Our target is a DUF1659 domain-containing protein from Peptostreptococcus. The site we are looking at combines a largely hydrophobic helix face, the exposed edge of a beta strand, and the loops next to them.

Here is the target sequence: MAAIEKTSLKLRLENGVDKNNKKKYATVVVNRINPQVGVEDLQAIGRAVAGLQTLNLVDMSRVETKAI

And here is the starting binder, a nanobody: EVQLVESGGGLVQPGGSLTLSCAASGFTASKYITAWYRQAPGKKRELVAGILAIGAEMYMDSVKGRFTISRDNAKNSVYLQMNSLRAEDTAVYYCATDPDAGGYYARPRYDKLLWGQGTLVTVSS

Structure prediction before any mutation:
Amino acid sequence: MAAIEKTSLKLRLENGVDKNNKKKYATVVVNRINPQVGVEDLQAIGRAVAGLQTLNLVDMSRVETKAI
Amino acid sequence: EVQLVESGGGLVQPGGSLTLSCAASGFTASKYITAWYRQAPGKKRELVAGILAIGAEMYMDSVKGRFTISRDNAKNSVYLQMNSLRAEDTAVYYCATDPDAGGYYARPRYDKLLWGQGTLVTVSS
Repeated sequence: MAAIEKTSLKLRLENGVDKNNKKKYATVVVNRINPQVGVEDLQAIGRAVAGLQTLNLVDMSRVETKAI
Repeated sequence: EVQLVESGGGLVQPGGSLTLSCAASGFTASKYITAWYRQAPGKKRELVAGILAIGAEMYMDSVKGRFTISRDNAKNSVYLQMNSLRAEDTAVYYCATDPDAGGYYARPRYDKLLWGQGTLVTVSS
């Protein structure tokens, strides 16, 4: 049985531009999220994290770790 | 009175470790998001790590794998374990919460954060 042991949320934030005028990003990872949590709750977590800082949120992705 | 007090800062050699503490009073820390920030001289205060009311932990990529946040509900305190310290980690470290944004679905606002006084971490040979 392949059970999801952990769920993480990865947020990419705009972090200015580099010396070549290309966009830079910072990443925040939220760990130890209950794997039963639904999309609405993940979005609420992402919004909470975004509110703790001032950079613009670009995207969020769900990352899952499974036992084999 | 709602208050946060940081402690545990000091001078450490590169590669060393420190544990920072954030003692909360006047509210139950486990019902809020508590986050650690740092501010190096001449730089803006930046988010480092946080722990959500649900217990999930968050980290900026610059400290992932080196720092670990934890919470002790009996002591109403949040801790930041800092390992493999580098010179660029030198900063005043602050803990913060939005006391108006409690619960699992809280949406804290940066401009409403309550800050502690800060604790200085210096990583130097």

Residues are numbered sequentially along each chain, without an antibody numbering scheme. Every structure and every effect on binding described here is computed, not measured.

At the start, the nanobody's CDR2 and the framework just after it pair with the target strand, through backbone hydrogen bonds to Thr27, Val29 and Asn31. Side chains from all three CDRs meet the target helix, several of them around the target's Leu52. This design is our first lead.

## Variant 1: Pro108Met

We begin in CDR3 with Pro108Met, which is predicted to weaken binding. Proline rests against the target's Ala48 and Leu52, whereas methionine keeps only Leu52. Other binder residues gain contacts with the helix, but the binder's Asp61 and Tyr105 lose hydrogen bonds. The compact ring probably fits this surface better than a long, flexible chain, and we keep the starting design.

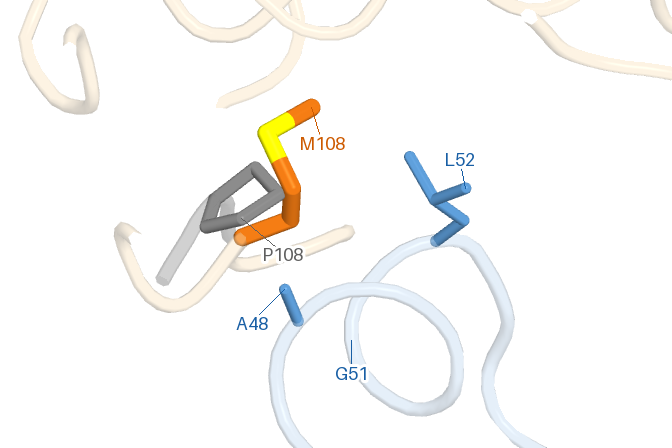
Pro108Met, with the old side chain in gray, the new one in orange, and the target's Ala48, Gly51 and Leu52 in blue. These views use one predicted model apiece and draw its polar contacts as dashes; the text goes by what most predictions agree on, which may be fewer bonds.

## Variant 2: Tyr104Pro

Tyr104Pro, also in CDR3, is predicted to strengthen binding. Neither residue makes lasting contact with the target, and the binder's Tyr105 loses its hydrogen bond to the target's Asp41, so the contacts do not explain the gain. Proline restricts the backbone and may favor a useful loop shape. This variant becomes the current lead.

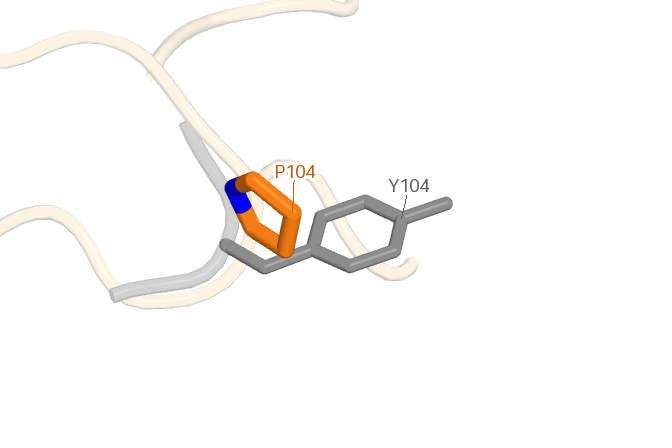
Tyr104Pro, with no target residue near enough to be drawn.

## Variant 3: Met58Phe

In CDR2, Met58Phe leaves predicted binding about the same. Phenylalanine touches the same hydrophobic target residues as methionine: Val28, Val30, Val49 and Leu52. The binder's Glu57 gains packing against the target's Arg32, while its Tyr59 and Asp61 lose backbone pairing with the strand. The ring seems to be accommodated without net benefit, so methionine stays.

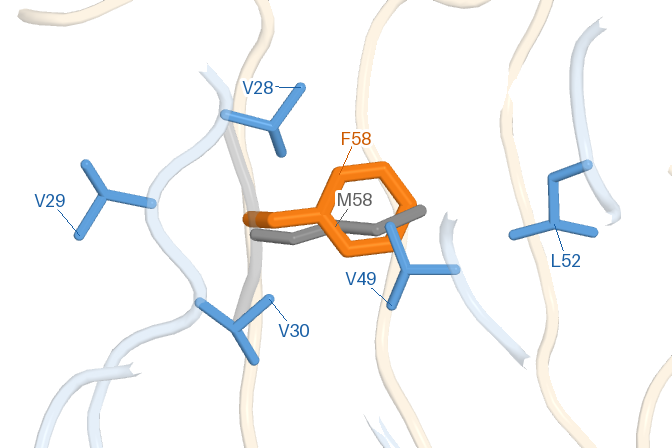
Met58Phe beside the target's Val28, Val29, Val30, Val49 and Leu52.

## Variant 4: Tyr110Thr

With Tyr110Thr in CDR3, binding is predicted to weaken. Threonine preserves the backbone hydrogen bond to the target's Gly51 and the packing against its Leu52 and Gln53, but no longer reaches its Thr54. The binder's Leu47 picks up the target's Leu52, apparently without making up for the missing ring. The current lead stands.

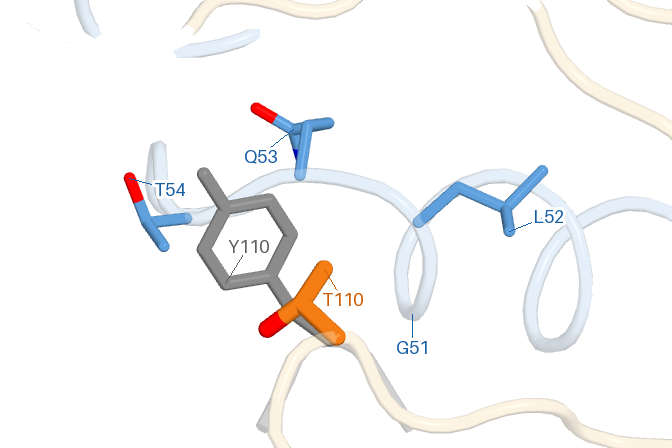
Tyr110Thr with the target's Gly51, Leu52, Gln53 and Thr54.

## Variant 5: Tyr110Phe

At the same position, Tyr110Phe makes no appreciable difference to predicted binding. Phenylalanine retains all of tyrosine's contacts, including the target's Thr54. Set beside threonine, this suggests that the ring's reach matters and the hydroxyl is dispensable. We carry on with tyrosine.

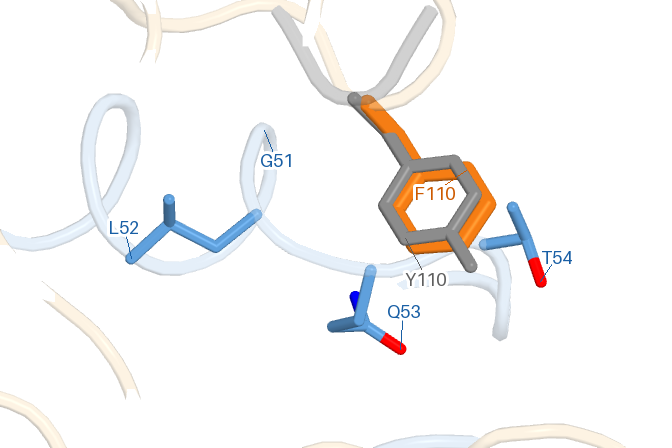
Tyr110Phe alongside the target segment from Gly51 to Thr54.

## Variant 6: Ile33Phe/Tyr105Phe

The pair Ile33Phe/Tyr105Phe, in CDR1 and CDR3, is predicted to weaken binding. Position 33 still meets the target's Leu52, and position 105 still meets its Asp41 and Ile45. However, the binder's own Leu52 loses contact with the target's Ile45. Extra bulk at position 33 may shift the fit on the helix, but we cannot separate the two replacements, and neither is kept.

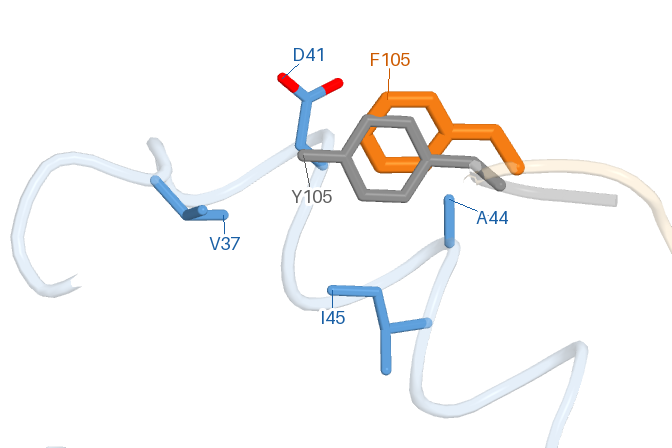
Tyr105Phe near the target's Val37, Asp41, Ala44 and Ile45.

## Variant 7: Thr34Val/Glu57Asp

Together, Thr34Val/Glu57Asp are predicted to strengthen binding. Position 34 in CDR1 has no persistent target contact either way. In CDR2, aspartate keeps glutamate's backbone hydrogen bond to the target's Asn31 and its salt bridge to Arg32, and the backbone of the binder's Gly55 gains a hydrogen bond to that arginine. The shorter acid may draw the arginine toward the loop, although either replacement could be responsible for the gain. Both enter the current lead.

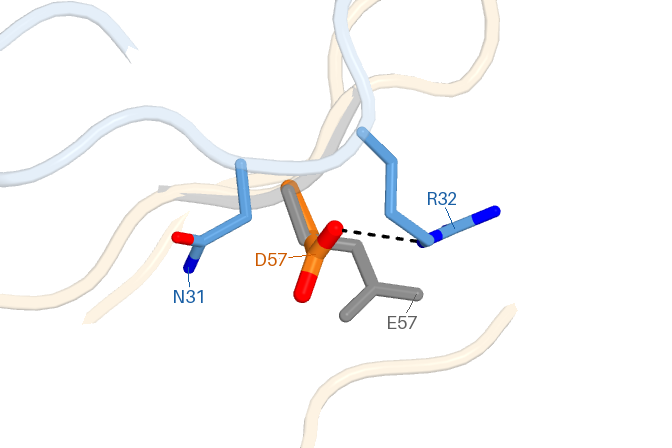
Glu57Asp with the target's Asn31 and Arg32.

## Variant 8: Ala106Met/Arg107Tyr

Back in CDR3, Ala106Met/Arg107Tyr is predicted to weaken binding. Position 106 only grazes the target's Ala48, before and after. The binder's Arg107 sits near a like charge, the target's Arg47, whereas tyrosine hydrogen bonds to that arginine and packs against it, Ala44 and Ala48. That looks favorable, so the contacts do not account for the result, and we cannot assign it to one replacement. Both are dropped.

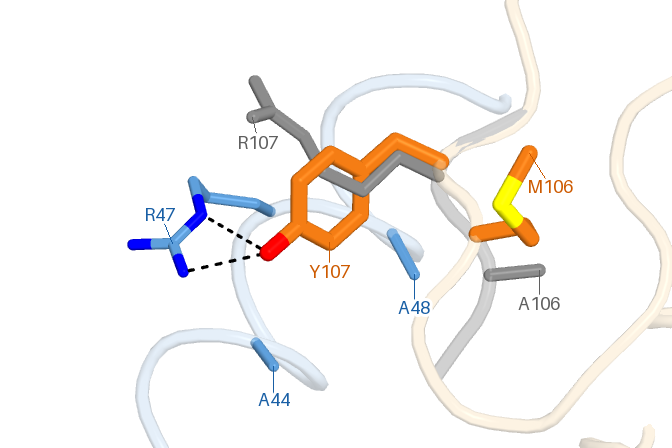
Ala106Met/Arg107Tyr beside the target's Ala44, Arg47 and Ala48.

## Variant 9: Asp57Thr

For Asp57Thr in CDR2, the prediction is weaker binding. The backbone hydrogen bond to the target's Asn31 survives, but neutral threonine cannot form the salt bridge to its Arg32. Both glutamate and aspartate make that bridge, which points to negative charge as the useful feature here. Aspartate remains.

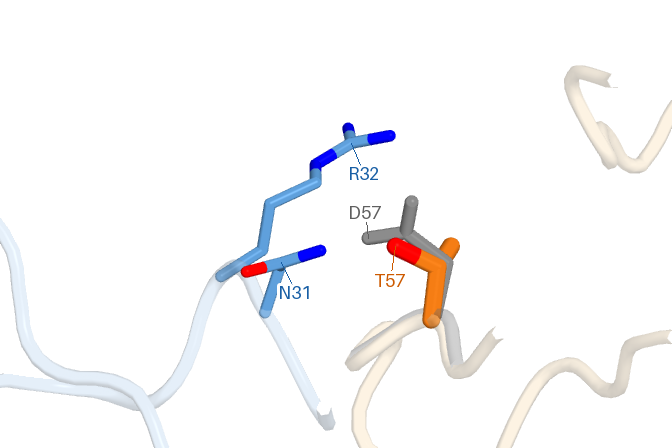
Asp57Thr next to the target's Asn31 and Arg32.

## Variant 10: Gly55Tyr

Nearby, Gly55Tyr is predicted to weaken binding greatly. Glycine's backbone hydrogen bond to the target's Arg32 gives way to a glancing contact. The binder's Tyr105 also trades packing against the target's Ile45 for a hydrogen bond to Asp41, and the binder's Lys64 gains contact with the target's Val29. This CDR2 turn may depend on glycine's small size or backbone freedom, and we retain it.

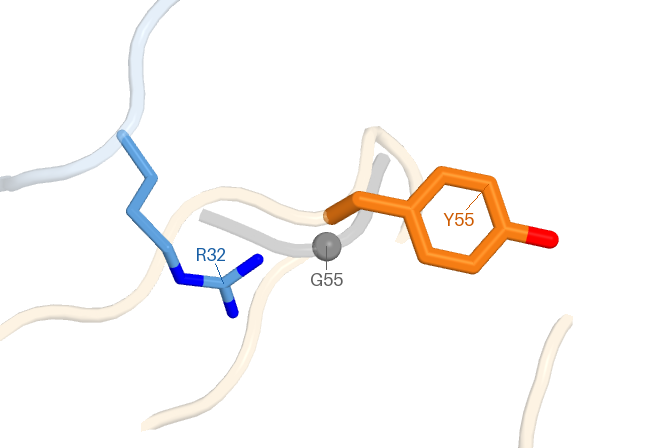
Gly55Tyr and the target's Arg32.

## Variant 11: Met58Ala

Met58Ala is predicted to strengthen binding. Alanine keeps the target's Val30 and Val49 while giving up its Val28 and Leu52. Meanwhile, the binder's Ile33 reaches the target's Ala48, and the binder's Ala35 and Leu47 reach the target's Leu52.

Methionine and phenylalanine fare alike, so bulk seems tolerated, but a small residue may let the surrounding surfaces settle closer. That is tentative, since the same added contacts accompany Pro108Met in variant 1. Alanine joins the current lead.

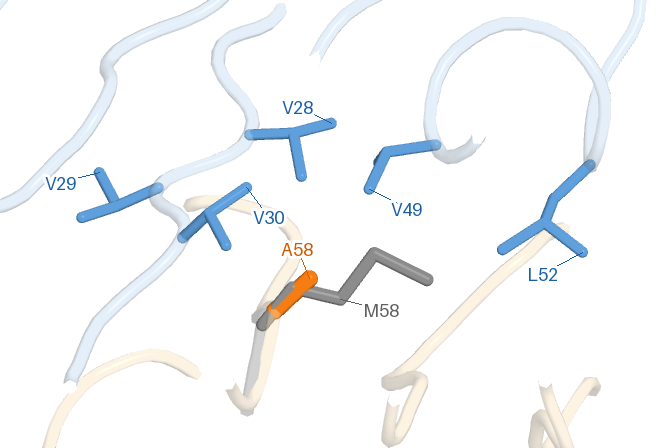
Met58Ala among the target's Val28, Val29, Val30, Val49 and Leu52.

## Variant 12: Gly55Ala/Ala56Arg

With Gly55Ala/Ala56Arg in CDR2, binding is predicted to weaken. In the current lead, Gly55 only brushes the target's Arg32, and alanine does likewise. At position 56, light contacts along the target from Val30 to Ile33 become packing against Arg32, and the binder's Ala58 loses the target's Val49. Bringing positive charges together could be costly, as could losing glycine. Neither replacement goes forward.

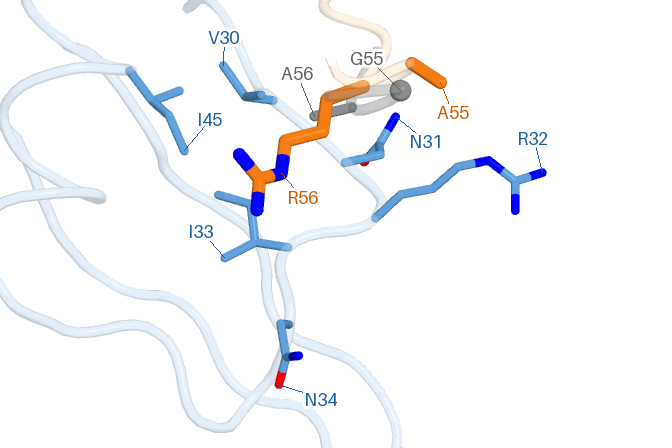
Gly55Ala/Ala56Arg with the target's Val30 to Asn34 and Ile45.

## Variant 13: Asp57Phe/Ala106Asp

Asp57Phe/Ala106Asp, spanning CDR2 and CDR3, is predicted to weaken binding. Phenylalanine keeps the backbone bond to the target's Asn31 but exchanges the Arg32 salt bridge for packing, while position 106 still hardly touches the target's Ala48. The binder's Tyr37 gains some packing, and its Leu52, Ala58 and Asp61 lose interactions. A cost from losing the bridge would agree with Asp57Thr, though Ala106Asp may contribute. The current lead is unchanged.

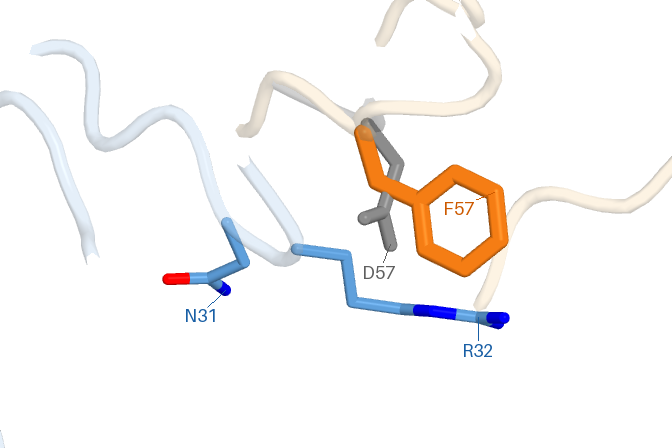
Asp57Phe beside the target's Asn31 and Arg32.

## Variant 14: Gly102Glu

Predicted binding stays about level with Gly102Glu. This CDR3 position has no sustained target contact with either residue, so the added charge presumably has little to interact with across the interface. We keep glycine.

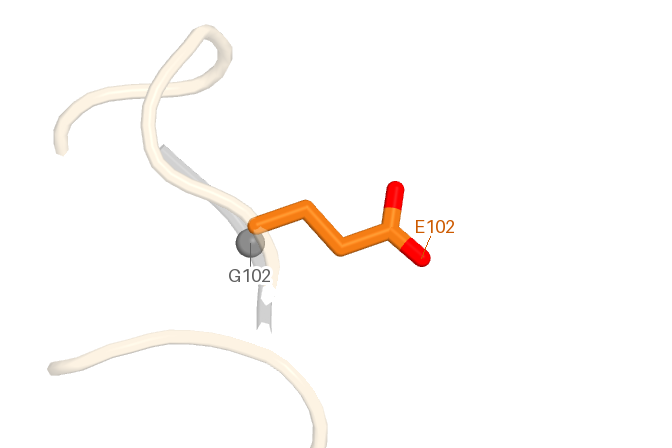
Gly102Glu, with no target residue close enough to show.

## Variant 15: Pro108Lys

Pro108Lys is predicted to weaken binding by a large margin. Lysine touches the target's Leu52 but loses its Ala48. The binder's Tyr37 gains packing against the target's Leu52 as the binder's Ala35 loses it, and the binder's Arg107 stops packing against the target's Arg47. Besides removing the ring, lysine brings a charge to a hydrophobic patch, which may explain the size of the loss. Proline stays.

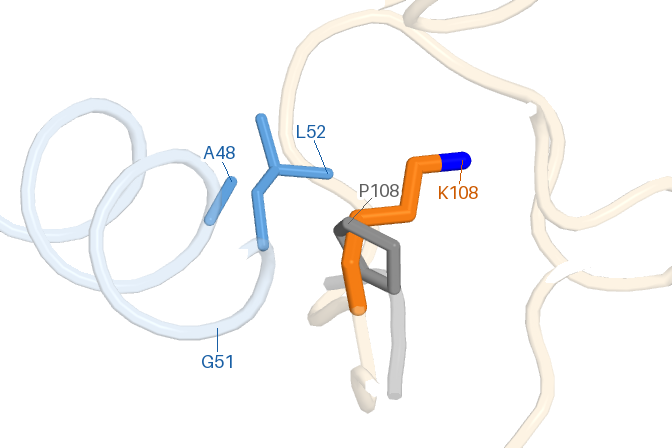
Pro108Lys near the target's Ala48, Gly51 and Leu52.

## Variant 16: Pro108Met

Made this time in the current lead, Pro108Met is again predicted to weaken binding. Methionine keeps the target's Leu52 and loses its Ala48, now with no contact changes elsewhere. That supports a local explanation, in which proline's shape suits this part of the helix. The replacement is set aside.

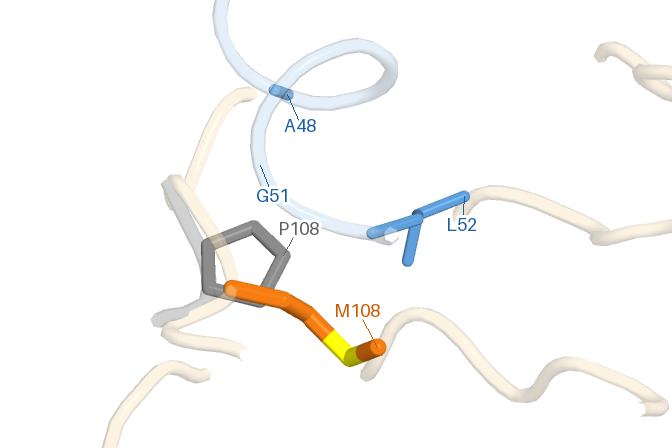
Pro108Met with the target's Ala48, Gly51 and Leu52.

## Variant 17: Arg109Ser

Arg109Ser has essentially no effect on predicted binding. Both residues only skim the target's Gly51, so this CDR3 side chain appears to contribute little, despite lying between two well-packed neighbors. The current lead keeps arginine.

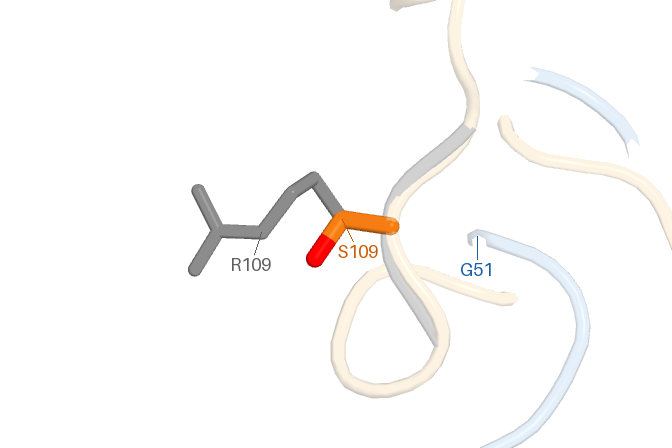
Arg109Ser and the target's Gly51.

## The overall picture

The best design overall is variant 11, which carries Thr34Val/Glu57Asp/Met58Ala/Tyr104Pro relative to the start. Together, these replacements are predicted to strengthen binding greatly, and the interface is modelled with confidence.

Here is its sequence: EVQLVESGGGLVQPGGSLTLSCAASGFTASKYIVAWYRQAPGKKRELVAGILAIGADAYMDSVKGRFTISRDNAKNSVYLQMNSLRAEDTAVYYCATDPDAGGPYARPRYDKLLWGQGTLVTVSS

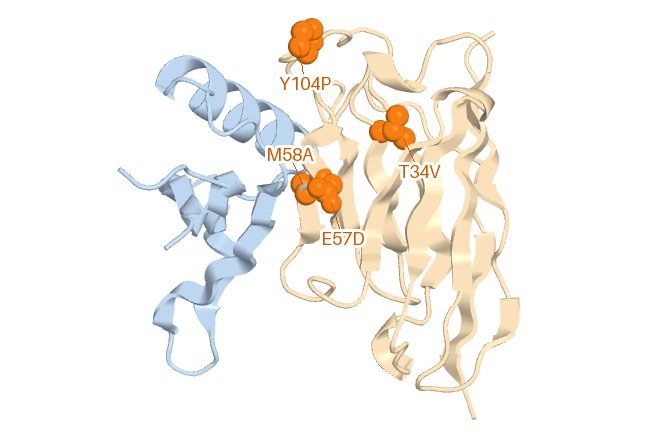
The whole final complex, with the target in pale blue, the binder in pale orange, and side chains that differ from the start as orange spheres.

So what does this target want from a binder? Along its strand, the predictions favor backbone pairing from binder positions 57, 59 and 61, with the binder's Met60 and Lys64 packing alongside. They favor an acid at 57 facing the target's Arg32, glycine at 55, and alanine over a larger hydrophobic residue at 58.

On the helix, they favor a close hydrophobic fit. The binder's Ile33, Ala35, Leu47 and Pro108 gather around the target's Leu52, whose backbone takes a hydrogen bond from the binder's Tyr37. The binder's Leu52, Ile54 and Tyr105 cover the target's Ile45. Binder position 110 does best with an aromatic ring, either tyrosine or phenylalanine, and proline is favored at 104 even without steady target contact.

The predictions argue against removing the acid at 57, shortening the side chain at 110, or exchanging the proline at 108 for a long chain, and they argue most strongly against lysine at 108 and tyrosine at 55.